# A minibinder against S-adenosylmethionine decarboxylase proenzyme

The target was S-adenosylmethionine decarboxylase proenzyme from Pseudomonadota, the precursor of an enzyme of polyamine synthesis.

Target sequence, possibly a single domain of the protein: MIPAELQHSGTHLVADLHGIARALLCDSDAIEALLRQAALAAGATIVYSHFHAFGPGQGVTGVVLLAESHISIHTWPETGFAALDIFMCGGAEPRRALGLIEAGLTPAASTVQELPRGYSVVGP

The site was a mostly helical surface, rich in alanine and leucine and bordered by loops and charged side chains. The binder was a helical protein of 70 residues.

Starting binder sequence: SRYARQREIIESLIAEFRAKGGEENRRKADEAERELAEMRRIYERLGEDSAAGERALFRRFLKILAVLAQ

Modelled complex:
């Protein structure tokens, strides 16, 4: 039997978040806190995080490094947009992290793609 | 509203902690409820549509998550 589970090493959520209040997308410390808390609530282990603010009223880019994965975000306050990706392995729950991030940022709309990651390959 | 959605998520989290039981989870839930009451006062004073209101509500939401995680 091929390992019955054909296990993925993880799950990658790629989310576009629209209609976010400008004041939230400029606040690098708060965004970092949100992503760190979302990672913890999802059962991930944080290794390191770093967030960069591009200036007053400008966007933020940042990453939370996890034991076997990451969360990253890039924001555009001028258009109310954030590009978010959540990669989590093992028993962590990326959808729970996404739910908390959305609750914090309160986007008017979001689109989400879920991508399995790993060497679980079924043919060819 | 945005505030209403945040309130609903926080209430659901508080309910999760109370359902787990035990004194630690009760204390976290009680503290989170006090913070939620402060969040309501922020909303009543500033609303959710001003920059100041948006930031204050967001930061209070984050404080509540931290209380539950401590």
């Amino acid at each position: 039997m091929i390992p019955a589970e054909l296990q993925h090493s993880g799950t990658h959520l790629v989310a576009d978040l629209h209609g976010i209040a400008r004041a939230l997308l400029c606040d690098s410390d708060a965004i970092e806190a949100l992503l760190r808390q979302a990672a913890l609530a999802a059962g991930a282990t944080i290794v390191y995080s770093h967030f960069h603010a591009f200036g007053p009223g400008q966007g933020v880019t940042g990453v939370v490094l996890l034991a076997e994965s990451h969360i990253s975000i890039h924001t555009w306050p001028e258009t109310g947009f954030a590009a978010l990706d959540i990669f989590m392995c093992g028993g962590a729950e990326p959808r729970r992290a996404l739910g908390l991030i959305e609750a914090g940022l309160t986007p008017a709309a979001s689109t989400v793609q879920e991508l399995p990651r790993g060497y679980s390959v079924v043919g060819p | 509203s945005r505030y209403a959605r945040q309130r609903e998520i926080i209430e659901s989290l508080i309910a999760e902690f109370r359902a787990k039981g035990g004194e630690e989870n009760r204390r976290k839930a009680d503290e989170a409820e006090r913070e939620l009451a402060e969040m309501r006062r922020i909303y009543e004073r500033l609303g959710e549509d001003s920059a100041a209101g948006e930031r204050a509500l967001f930061r209070r939401f984050l404080k509540i998550l931290a209380v539950l995680a401590q």

All structures and effects on binding came from computational prediction, and none was measured.

At the start, the binder's helix 3 lay along the target from A21 to Q37, setting F58, F61 and L62 against nonpolar surface. Helix 1 met target R96, A103 and T106. Each variant was made from the running best and compared with it, and its edits were carried forward only if predicted binding improved.

## The loops bordering the site

The first variant carried E54->Y in helix 3, where the glutamate had rested against target A21. It was expected to be a weaker binder than the start. Tyrosine reached the same alanine and nothing new, so its ring probably added bulk without a useful fit.

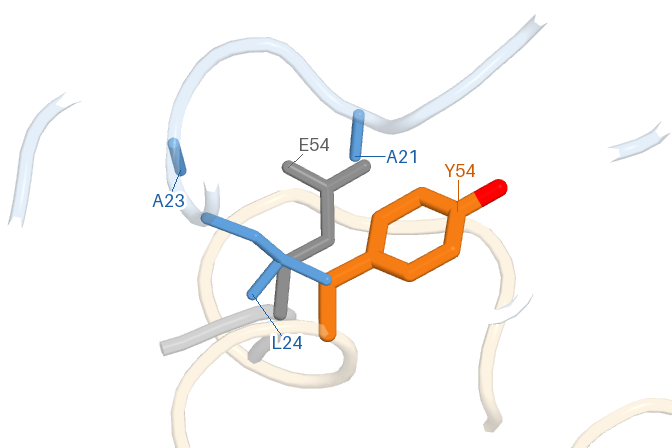
Binder edit E54->Y, with the old side chain in gray, the new one in orange and target A21, A23 and L24 in blue. In every panel, a dashed line is a polar contact in that particular model; a bond that most other predictions lack is treated as absent in the text.

In helix 1, Q6->Y replaced a glutamine that touched target T106 and hydrogen-bonded to the backbone of target A103. Predicted binding stayed about the same. Tyrosine lay against target G104 and bonded to its backbone, perhaps substituting for the old bond. Elsewhere, contacts formed with target D27 and L100, while those with target A21 and R96 were lost.

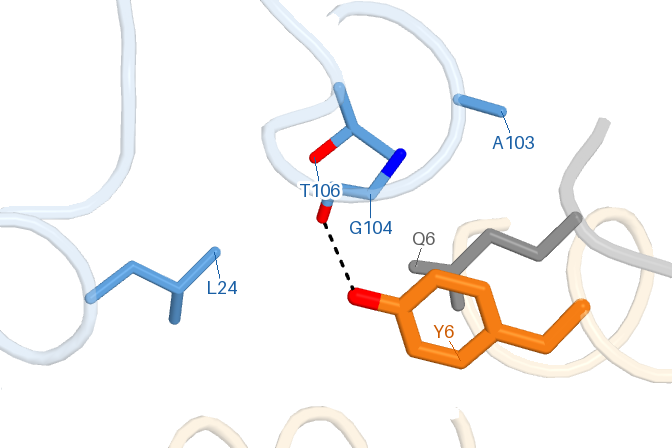
Binder edit Q6->Y beside target A103, G104 and T106.

The edit E54->A cut the glutamate beside target A21 down to a methyl side chain. This variant was expected to be a stronger binder and became the running best. Alanine only grazed target A21 and L24, but the neighbouring binder R55 gained a salt bridge to target D27. Removing a negative charge may have freed that arginine to pair with the aspartate.

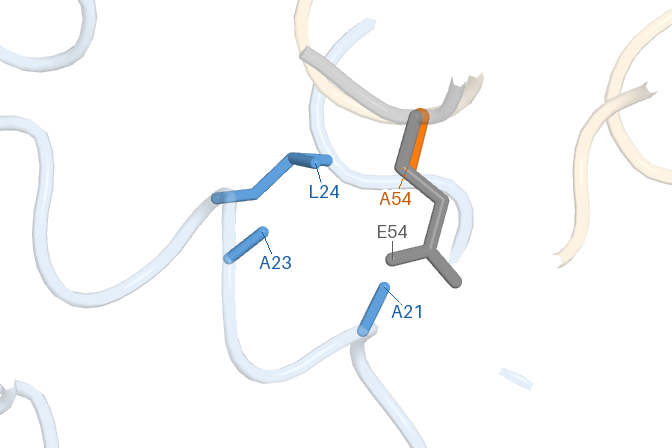
Binder edit E54->A near target A21, A23 and L24.

## The nonpolar centre and its polar flanks

Binder F58, in helix 3, sat among target L24, A30, L34, G104 and L105, and the next edit was F58->W. The expected result was a far weaker binder. The variant could not be placed reliably on the target, so its contacts were unknown. Plausibly, the hollow that held a phenyl ring had no room for the larger indole.

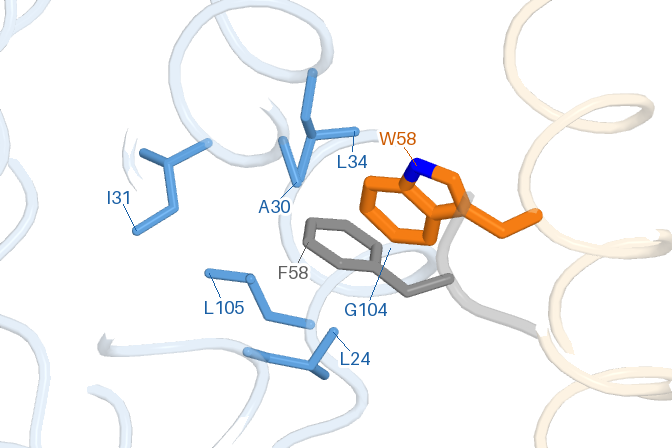
Binder edit F58->W among target L24, A30, L34, G104 and L105.

With R55->K, lysine replaced the helix 3 arginine that touched target A23 and paired with target D27. Little change in binding was predicted. Lysine kept the alanine contact without the salt bridge, which suggested that this bridge was not the main benefit of E54->A.

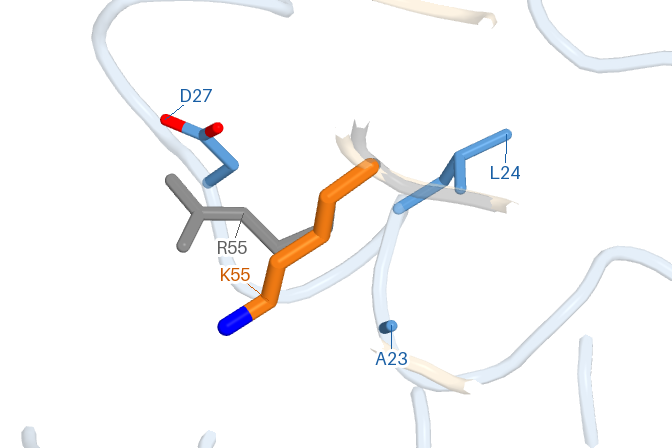
Binder edit R55->K with target A23, L24 and D27.

In the running best, binder Q6 touched target T106 and hydrogen-bonded to the target backbone at A103 and G104. The variant Q6->L was expected to be a weaker binder. Leucine still met T106, but its side chain could form no hydrogen bonds. Glutamine and tyrosine had both bonded to the backbone, so this loss was the likely cause. New contacts from binder R2 to target A21 and T106 apparently did not compensate.

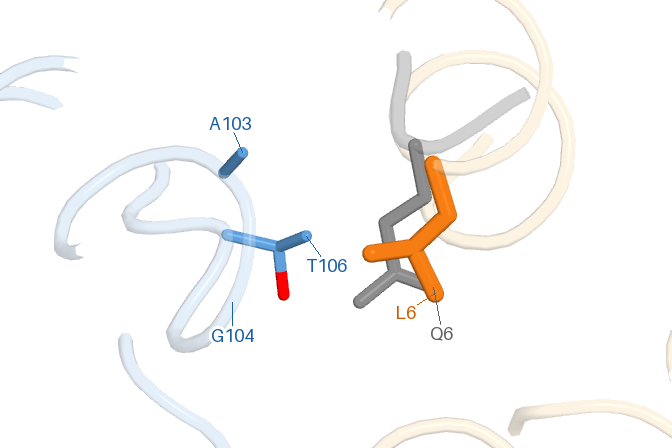
Binder edit Q6->L facing target A103, G104 and T106.

The edit F61->G removed a helix 3 ring that covered target A103 and G104. A much weaker binder was expected. Glycine made no lasting contact, and binder L65 also came away from target Q37. Small target residues leave flat surface for a ring to lie on, and losing that cover probably mattered. Glycine may also have loosened the helix.

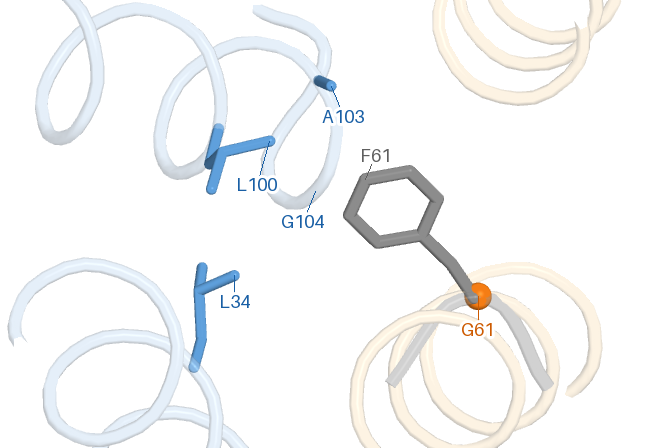
Binder edit F61->G opposite target L34, L100, A103 and G104.

Next along helix 3, L62->I moved the branch point of a side chain that met target A30, A33 and L34. The variant was expected to be a stronger binder, and the edit joined E54->A in the running best. Isoleucine kept the same partners, while binder F58 reached target I31 and binder R59 reached target A30. The new shape may have let the helix settle more closely.

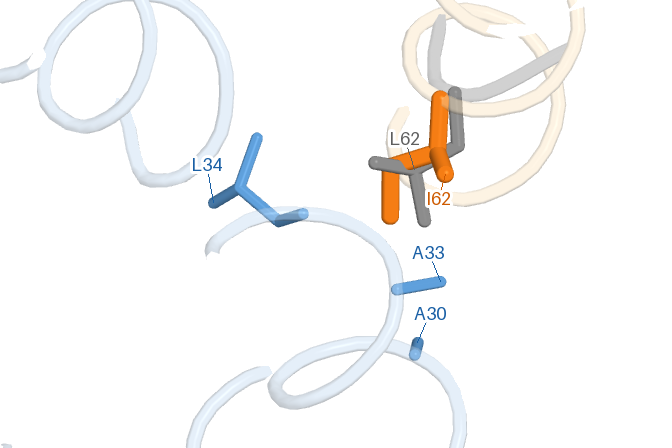
Binder edit L62->I against target A30, A33 and L34.

## The two ends of helix 3

The edit A54->F put a ring where alanine had lightly brushed target A21 and L24. This design was expected to be a far weaker binder. Phenylalanine pressed against A21, and binder F58 lost its contact with target I31. As with tyrosine here, a rigid aromatic group seemed to fit poorly, perhaps displacing the central contacts.

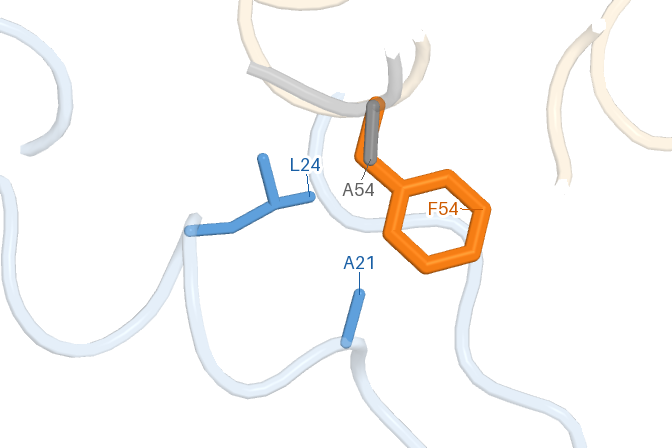
Binder edit A54->F beside target A21 and L24.

Toward the other end of the helix, A66->L enlarged a residue that only just reached target Q37. The prediction was for a weaker binder. Leucine made fuller contact with Q37, so the contacts alone did not explain the decline. A large nonpolar group may have crowded the polar glutamine.

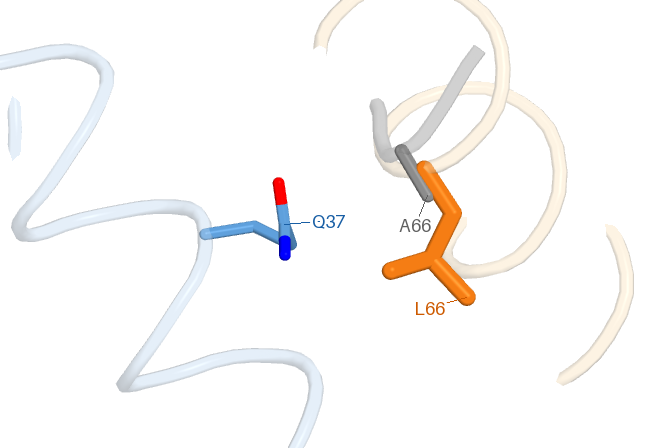
Binder edit A66->L next to target Q37.

One variant combined I9->T in helix 1, where isoleucine lay against target A103, with A69->F at the end of helix 3, where alanine skimmed target Q37. It was expected to be a stronger binder, and both edits were carried forward. Threonine kept the A103 contact, and phenylalanine reached target A41. Binder A66 settled against Q37, while binder Q6 lost its bond to the A103 backbone. The ring may have extended the nonpolar interface, but neither edit was tried alone, so neither could take the credit.

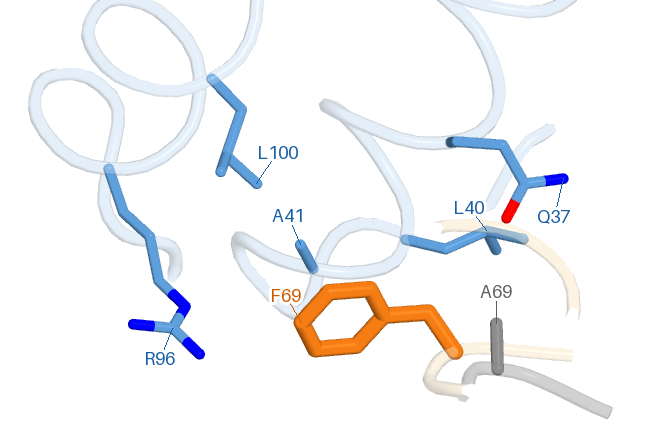
Binder edit A69->F near target Q37, L40 and A41.

The edits R59->K and F69->E also came together. The arginine had paired with target D27 and touched target A30, and the phenylalanine had rested on target A41. Expected binding was essentially unchanged, and neither edit was kept. Lysine preserved the salt bridge without touching A30, glutamate lay along target L40 and A41, and binder R55 met target A23. A ring at binder position 69 therefore seemed optional, unless the edits offset each other.

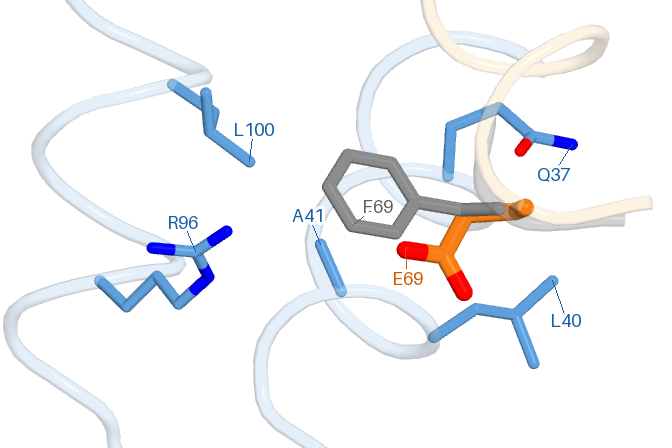
Binder edit F69->E with target Q37, L40, A41 and R96.

## The faces of the target helices

In the middle of helix 3, F61->I changed the ring over target A103 and G104, and I62->M changed the residue against target A30, A33 and L34. Together they were expected to give a much weaker binder. Isoleucine hardly reached the ring's former partners, and methionine traded target A30 for Q37. Binder F58 lost target L105 and binder A66 lost Q37, while binder L65 gained target L100 and the bond from binder Q6 moved from G104 to A103. Losing the ring was a plausible cause, given F61->G, but methionine could have contributed.

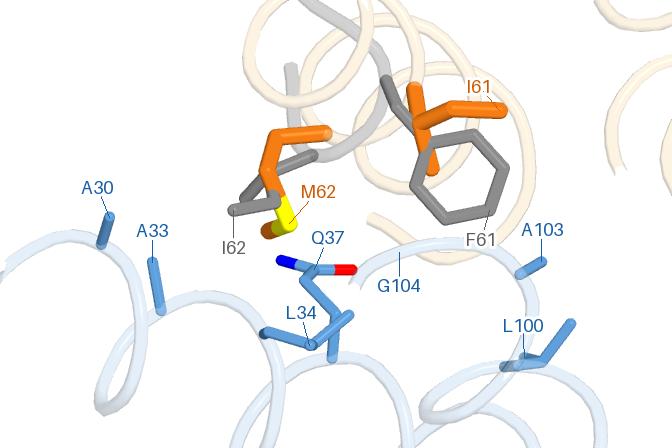
Binder edits F61->I and I62->M among target A30, A33, L34, Q37, A103 and G104.

The single edit I62->T placed a smaller, more polar residue where isoleucine met target A30, A33 and L34. The variant was expected to bind about as well as the running best, although threonine retained only the L34 contact. Threonine and isoleucine both branch at the beta carbon, unlike leucine and methionine, so shape near the backbone may have mattered more than reach.

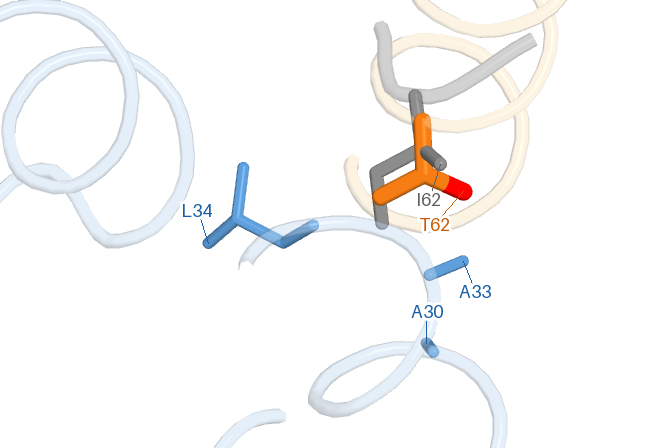
Binder edit I62->T facing target A30, A33 and L34.

Another variant paired E16->D, shortening the helix 1 residue that formed a salt bridge with target R96, and F69->Y, adding a hydroxyl to the ring on target A41. Neither a stronger nor a weaker binder was expected. Aspartate lost the bridge, whereas tyrosine kept A41 and hydrogen-bonded to R96. Binder L13 also met target L100. The new contacts may have replaced the bridge, or it may have contributed little.

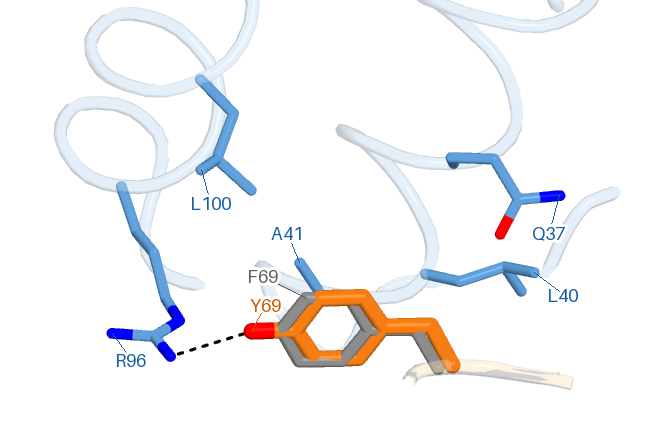
Binder edit F69->Y near target A41, R96 and L100.

## The rim at the start of helix 3

With A54->V, a branched side chain replaced the alanine at the fringe of target A21 and L24. Predicted binding held level. Valine touched both residues more fully, which suggested that this edge had room for a modest aliphatic group but offered little reward for it.

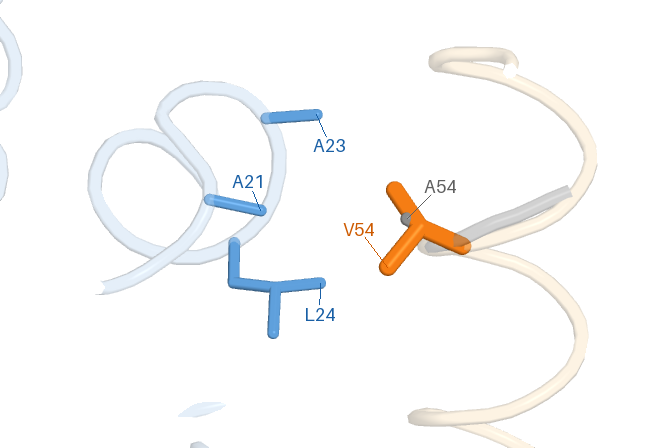
Binder edit A54->V beside target A21, A23 and L24.

The edit R55->I removed an arginine paired with target D27. A binder of similar strength was expected. Isoleucine gave up the salt bridge and leaned on target A23. As with lysine here, the bridge appeared dispensable, possibly because it was exposed to water and binder R59 also paired with D27.

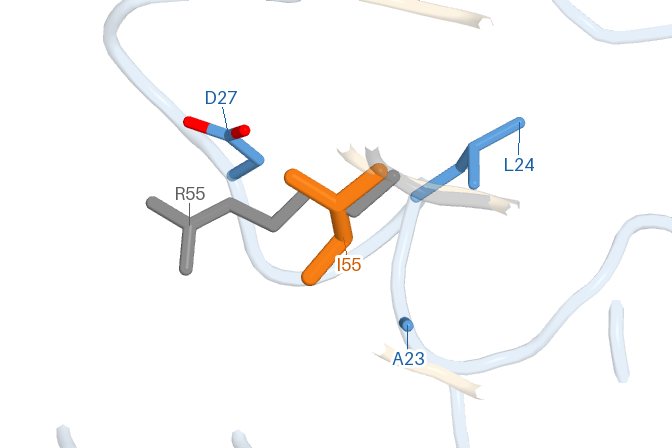
Binder edit R55->I with target A23, L24 and D27.

The edit D49->S, at a binder loop residue with no persistent target contact, came with A54->L, where alanine grazed target A21 and L24. The pair made no clear difference to expected binding. Serine stayed out of the interface, and leucine made only the same glancing contacts as alanine. Leucine could perhaps turn aside more easily than an aromatic ring, though it was not tested alone.

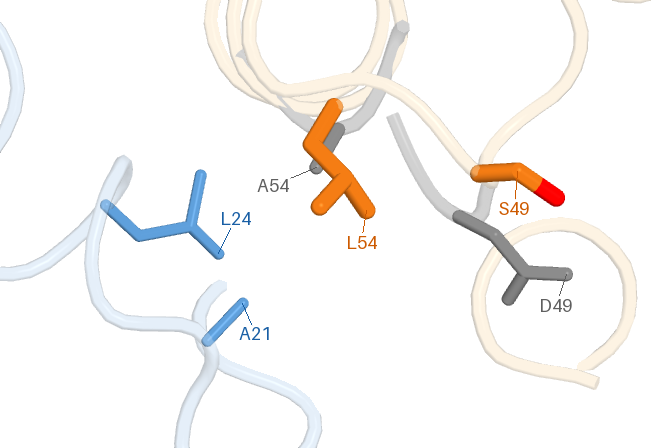
Binder edits D49->S and A54->L, shown with target A21 and L24.

Early in helix 3, A51->S added a hydroxyl to a residue in faint contact with target A23. This variant was expected to bind much like the running best. Serine's contact was equally faint, so the position probably lay too far out for so small a change to matter.

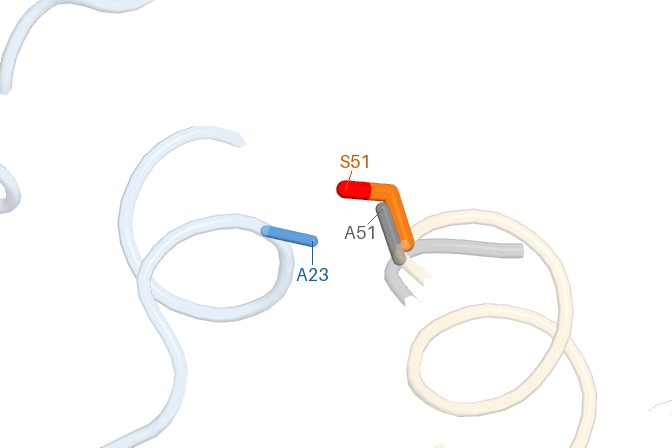
Binder edit A51->S near target A23.

## The whole interface

The best design overall carried I9->T, E54->A, L62->I and A69->F. It was expected to be a far stronger binder than the start, and its interface was modelled with confidence.

Final binder sequence: SRYARQRETIESLIAEFRAKGGEENRRKADEAERELAEMRRIYERLGEDSAAGARALFRRFIKILAVLFQ

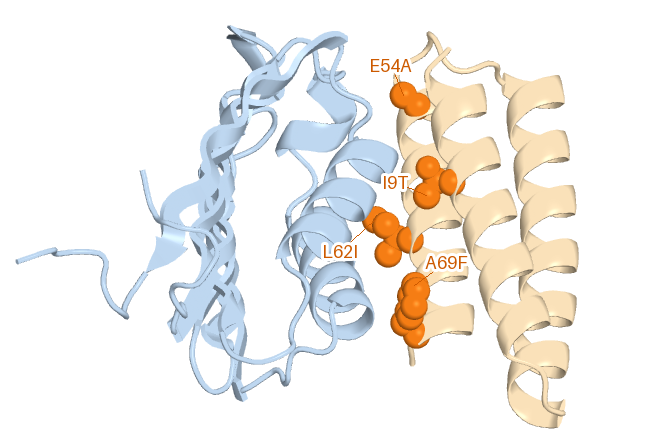
The final complex, with the target in pale blue, the binder in pale orange and the side chains that differ from the start as orange spheres.

The predictions favored a binder anchored by the middle of helix 3. Phenylalanine suited both position 58, in the hollow formed by target L24, A30, L34, G104 and L105, and position 61, over target A103 and G104. At position 62, facing target L34, a beta-branched residue was preferred, with isoleucine ahead of leucine and threonine comparable to isoleucine.

Around this centre, the predictions favored a side chain at binder position 6 that could hydrogen-bond to the target backbone, alanine or another aliphatic residue at 54, and alanine over leucine at 66. Binder T9 and F69 were favored as a pair, although position 69 accepted other side chains that reached target A41. The salt bridges from binder positions 16 and 55 seemed replaceable, while the one from 59 to target D27 was never removed.

The changes to avoid, by these predictions, were a larger ring at binder position 58, loss of the ring at 61, glutamate or an aromatic residue at 54, and leucine at 6 or 66.